The binder covers a surface of the acetolactate synthase small subunit from Chryseobacterium that is built mainly from strands and their flanking loops. Tyrosine, leucine, isoleucine and methionine side chains lie there among polar and charged groups.

Target sequence: MTGKKEFTVTVYMQNRTGVLNRVSIIFSRRRVNIESLNVTSSEMPGIKKVVFVLSEAEEAMRKIIRQIEKQIDVLQVYHHINSPVSAIVSNN

Starting binder sequence: DKEKEEKEVKKFIRKIRFAAILVDKIKKLPKEERKERARQSLKNLKRFREIFYKNAIPYFTLKKHIKELKEAEKLEKEVIRKLKEIIKED

This 90-residue minibinder meets the target with its first two helices. Every structure and outcome described here is computed from a model of the interface, not measured. Each variant is compared with the parent sequence, the best design up to that point.

## Position 18

What happens with Phe18Thr in the first helix? Predicted binding is far weaker. The binder's Phe18 rests against target Tyr12, Met44, Ile47, Leu75 and Gln76, whereas the variant cannot be placed reliably. Threonine is probably too small and polar for this largely hydrophobic patch, and Phe18 stays.

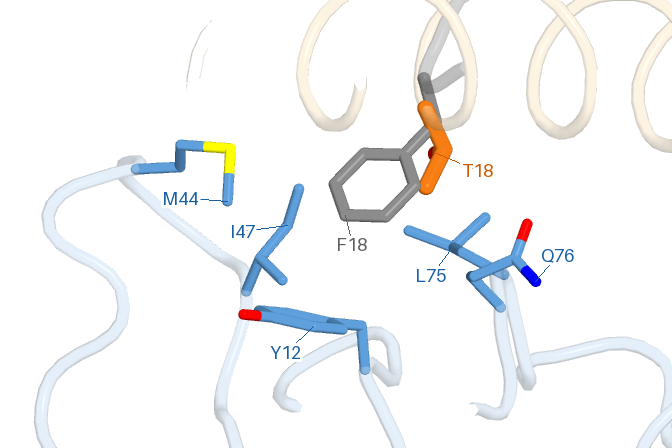
Phe18Thr laid onto the parent's pose, with the old side chain gray, the new one orange, and target Tyr12, Met44, Ile47, Leu75 and Gln76 blue. Each close-up shows one of several predicted models, with close polar atoms joined by dashes; a bond that most other predictions lack is treated as absent in the text.

## Position 25

How does Lys25Asn fare? It is predicted to impair binding and is dropped. Lys25 forms a salt bridge with target Glu43 and touches Met44. The shorter asparagine may not reach them, though its pose is too uncertain to tell.

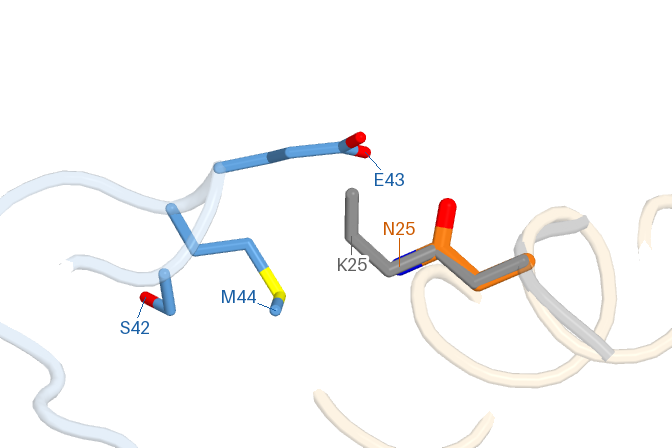
Lys25Asn beside target Ser42, Glu43 and Met44.

## Position 24

Does Asp24Glu make a difference? Predicted binding is about the same, so Asp24 stays. Neither acidic side chain makes steady contact with the target, and a new hydrogen bond elsewhere, from binder Asn44 to target Gln76, brings no evident benefit.

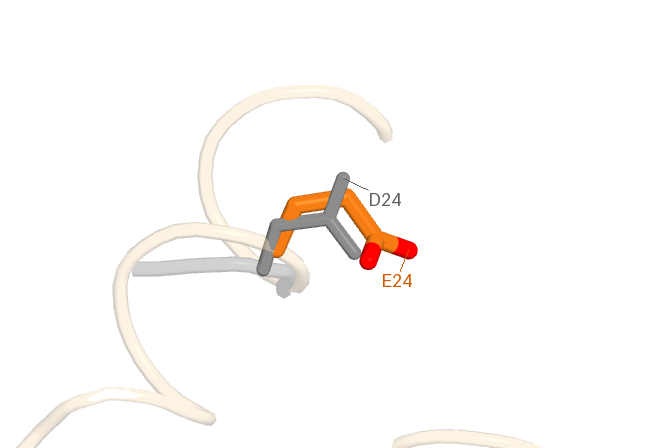
Asp24Glu, with no target residue near enough to draw.

## Positions 8 and 25

What about Glu8His with Lys25Glu? The predicted effect is positive, and this variant becomes the parent sequence. Position 8 has no steady contact before or after. Glu25 lies against target Glu43, replacing a salt bridge with neighbouring negative charges. These contacts do not explain the gain, and neither mutation can be credited alone.

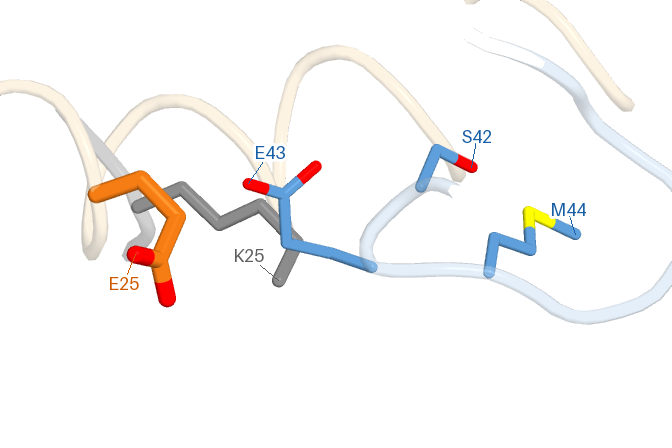
Lys25Glu beside target Ser42, Glu43 and Met44.

## Position 37

What follows from Arg37Lys in the second helix? Predicted binding is weaker, so arginine remains. Both side chains are positive and both touch target Tyr78, but arginine's broad, flat guanidinium group may suit the aromatic ring better.

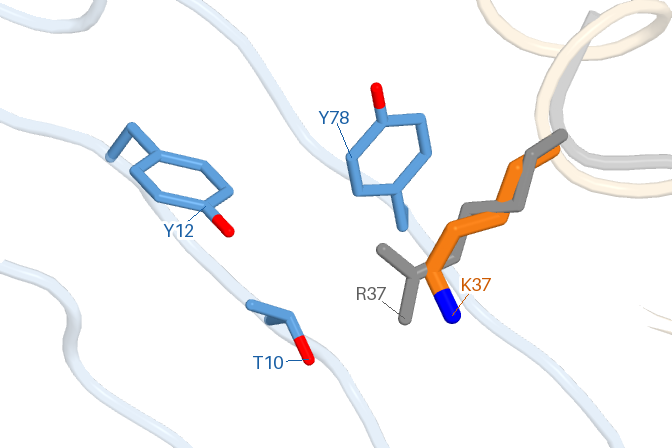
Arg37Lys near target Thr10, Tyr12 and Tyr78.

## Positions 18 and 25

How do Phe18Trp and Glu25Ser work together? Their predicted effect is strongly negative, and both are discarded. In the parent sequence, Phe18 covers the hydrophobic patch and Glu25 touches target Glu43; the variant has no dependable placement. Tryptophan may be too bulky, although serine could share the blame.

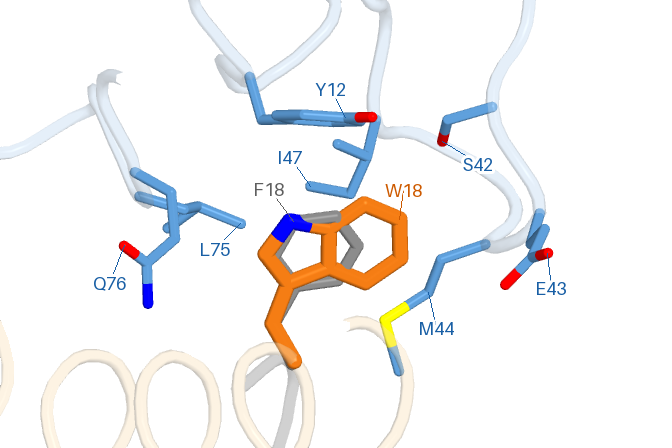
Phe18Trp among target residues including Tyr12, Met44, Ile47 and Leu75.

## Positions 7 and 15

What do Lys7His and Lys15Asn bring? They are predicted to impair binding and are not kept. Position 7 only grazes the target either way. Lys15 hydrogen-bonds to target Gln76 and the backbone of Leu75, while Asn15 merely touches Leu75, perhaps for lack of reach. Elsewhere, binder Ser41 loses its bond to target Tyr78, and binder Asn44 switches its bond from target Glu69 to Gln76.

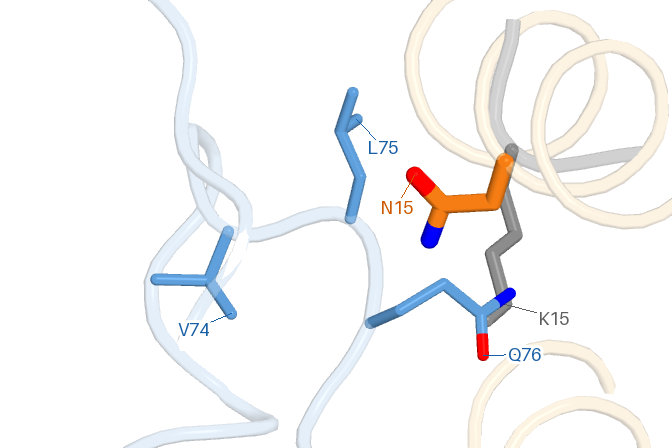
Lys15Asn beside target Val74, Leu75 and Gln76.

## Position 44

Where does Asn44Ser lead? Predicted binding is stronger, and serine joins the parent sequence. Asn44 hydrogen-bonds to target Glu69 and leans on Gln76, whereas Ser44 only brushes these residues and Leu75. However, binder Phe48 now meets target Leu75. The smaller side chain may allow hydrophobic packing that is worth more than the lost bond.

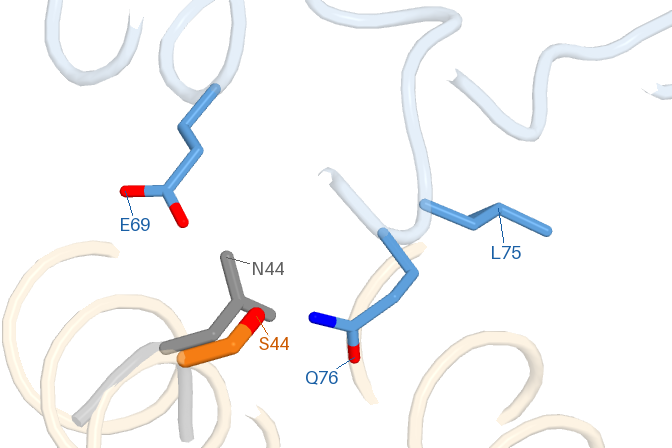
Asn44Ser near target Glu69, Leu75 and Gln76.

## Positions 8 and 37

What is the effect of His8Tyr with Arg37Gln? The predicted effect is negative, so the parent sequence stands. His8 by now touches target Ile72, a contact Tyr8 does not hold. Gln37 still meets target Tyr78, but binder Phe48 leaves target Leu75. The lost packing may account for the result, with either mutation potentially responsible.

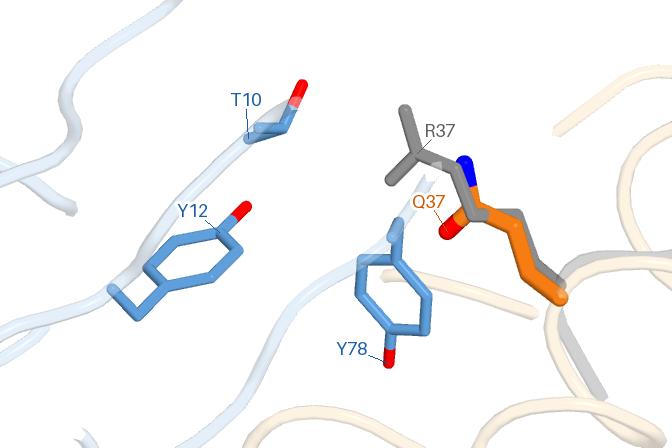
Arg37Gln near target Thr10, Tyr12 and Tyr78.

## Positions 18 and 57

How does the binder respond to Phe18Leu and Ile57Val? The pair is predicted to improve binding and is carried forward. Leu18 keeps phenylalanine's contacts with target Tyr12, Met44 and Leu75, giving up Ile47. Binder Lys11 gains contact with target Leu75 but loses its bond to the Val74 backbone. Leucine may fit the patch more comfortably, though a contribution from loop position 57, which has no steady target contact, cannot be excluded.

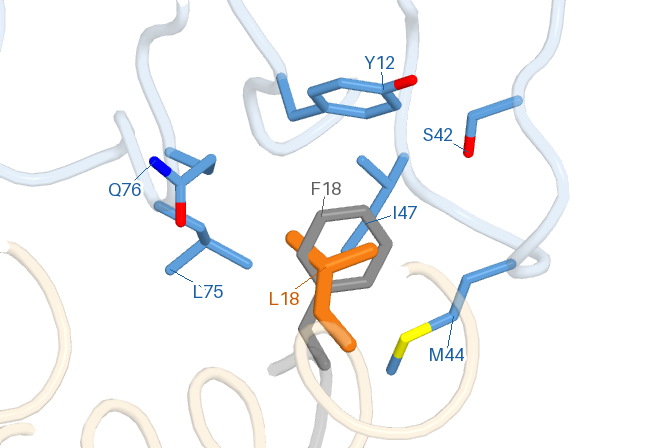
Phe18Leu among target residues including Tyr12, Met44, Ile47 and Leu75.

## Positions 15 and 18

What if Lys15Leu accompanies Leu18Trp? Predicted binding is much weaker, and neither is retained. No reliable pose emerges. Leucine's side chain cannot make Lys15's hydrogen bonds to target Leu75 and Gln76, and tryptophan may crowd the patch that Leu18 covers. Both Trp18 variants fare badly, but each carries a second mutation.

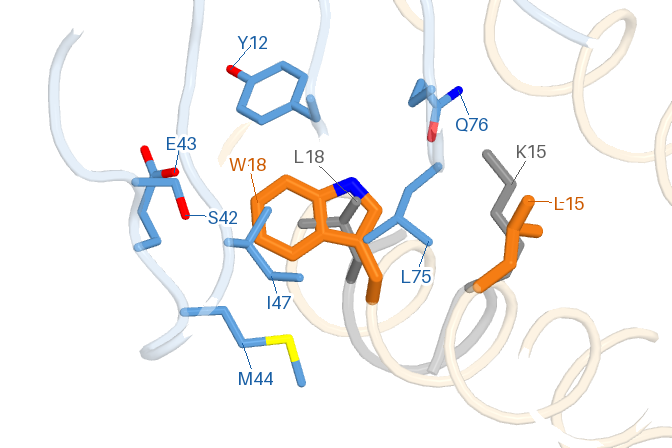
Leu18Trp and Lys15Leu with target residues including Tyr12, Met44, Leu75 and Gln76.

## Positions 10 and 14

Do Lys10Gln and Arg14Leu shift the balance? The predicted effect is roughly neutral, so neither is adopted. Position 10 has no steady contact. Arg14 hydrogen-bonds to target Gln14 but sits near the like charge of Arg16, while Leu14 nestles against Gln14, Met44 and Leu75. The gains and losses may cancel.

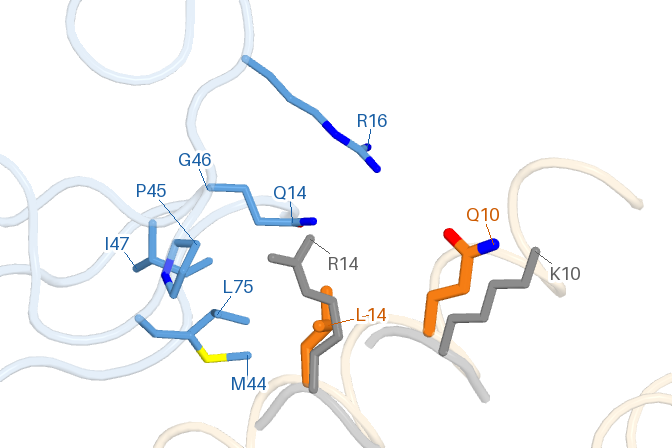
Arg14Leu and Lys10Gln with target residues including Gln14, Arg16, Met44 and Leu75.

## Positions 7 and 11

What comes of Lys7Leu with Lys11Arg? Predicted binding strengthens, and both enter the parent sequence. Lys7 sits near the positive target Arg16, whereas Leu7 rests on Ile72. Arg11 keeps lysine's hydrogen bond to the target Ile72 backbone, adds one to the Val74 backbone, and moves its packing from Leu75 to Ile72. Less repulsion and more hydrogen bonding could both contribute.

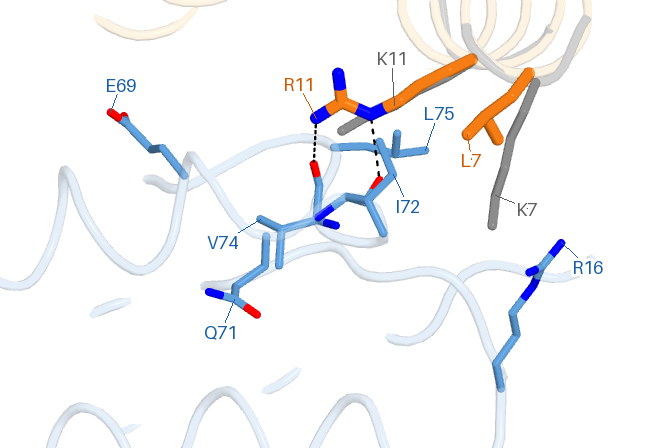
Lys11Arg and Lys7Leu with target residues including Arg16, Ile72, Val74 and Leu75.

## Position 11

What does Arg11Lys do with Leu7 left in place? This reversal is predicted to impair binding, so Arg11 stays. Lysine bonds to the backbone of target Ile72 but not Val74, and binder Leu7 loses its Ile72 contact. Arginine itself therefore matters in this setting, probably because its guanidinium group can bridge two backbone carbonyls.

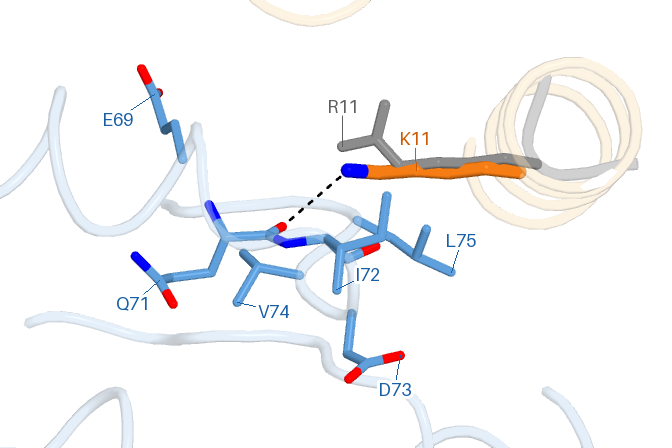
Arg11Lys near target residues including Ile72, Val74 and Leu75.

## Position 37 again

How does Arg37Tyr compare? Predicted binding is essentially unchanged, and Arg37 is retained. Tyrosine keeps the contact with target Tyr78 and adds packing and a hydrogen bond with His80, while binder Ile26 also reaches Tyr78. Its ring seems to stand in for arginine's flat group, but the extra contacts give no clear advantage.

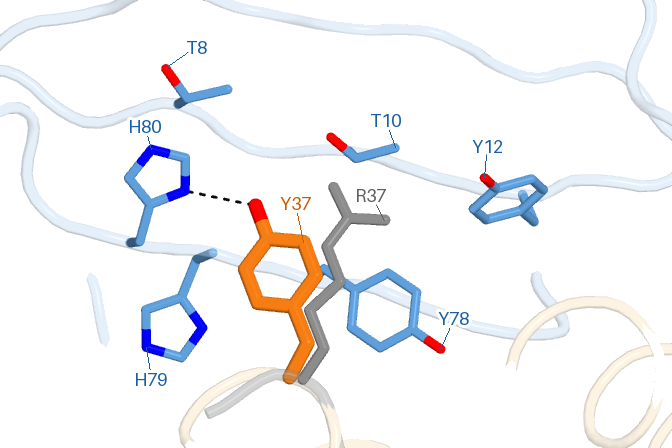
Arg37Tyr near target residues including Tyr78, His79 and His80.

## Positions 21 and 41

What changes with Ile21Val and Ser41Thr? The predicted effect is negligible, leaving the parent sequence as it is. Val21 keeps isoleucine's contact with target Glu43 but loses Met44, and Thr41 preserves serine's hydrogen bond to target Tyr78. Binder Arg14 gains contact with target Leu75, possibly offsetting the loss.

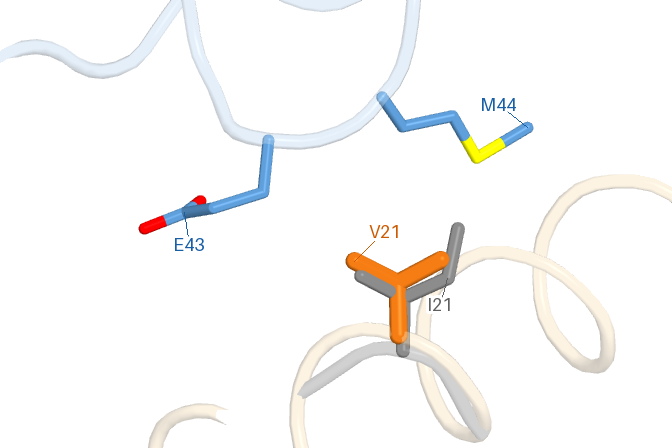
Ile21Val beside target Glu43 and Met44.

## What the target wants

The best design carries Lys7Leu, Glu8His, Lys11Arg, Phe18Leu, Lys25Glu, Asn44Ser and Ile57Val. Its predicted binding is far stronger than that of the starting design, and its interface is modelled with confidence.

Final sequence: DKEKEELHVKRFIRKIRLAAILVDEIKKLPKEERKERARQSLKSLKRFREIFYKNAVPYFTLKKHIKELKEAEKLEKEVIRKLKEIIKED

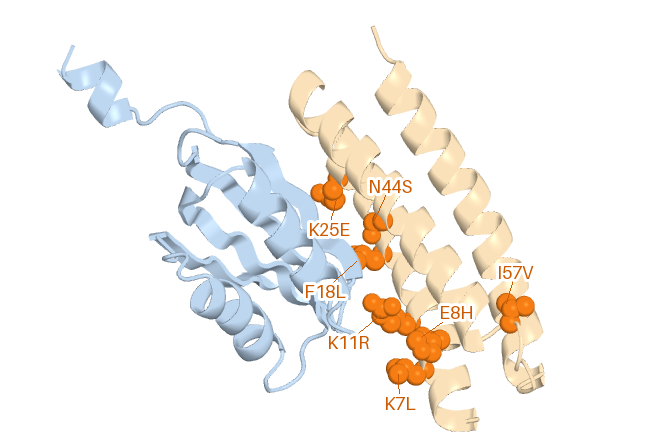
The final complex, with the target pale blue, the binder pale orange, and side chains that differ from the start as orange spheres.

On the binder's first helix, the predictions favor a medium-sized hydrophobic residue at position 18, against target Tyr12, Met44 and Leu75, with binder Ile21 and Leu22 extending the packing. They also favor long hydrogen-bond donors: Arg11 for the backbone of target Ile72 and Val74, and probably Lys15 for Gln76 and the Leu75 backbone. Binder Leu7 adds nonpolar contact with target Ile72.

On the second helix, they favor arginine or tyrosine at 37 and accept serine or threonine at 41, both facing target Tyr78. Serine is preferred to asparagine at 44, with binder Phe48 reaching target Leu75.

The predictions argue against lysine at binder positions 11 and 37, threonine at 18 and asparagine at 25, although a salt bridge from 25 appears dispensable. Tryptophan at 18 and replacing Lys15 also look best avoided, on evidence from paired mutations alone.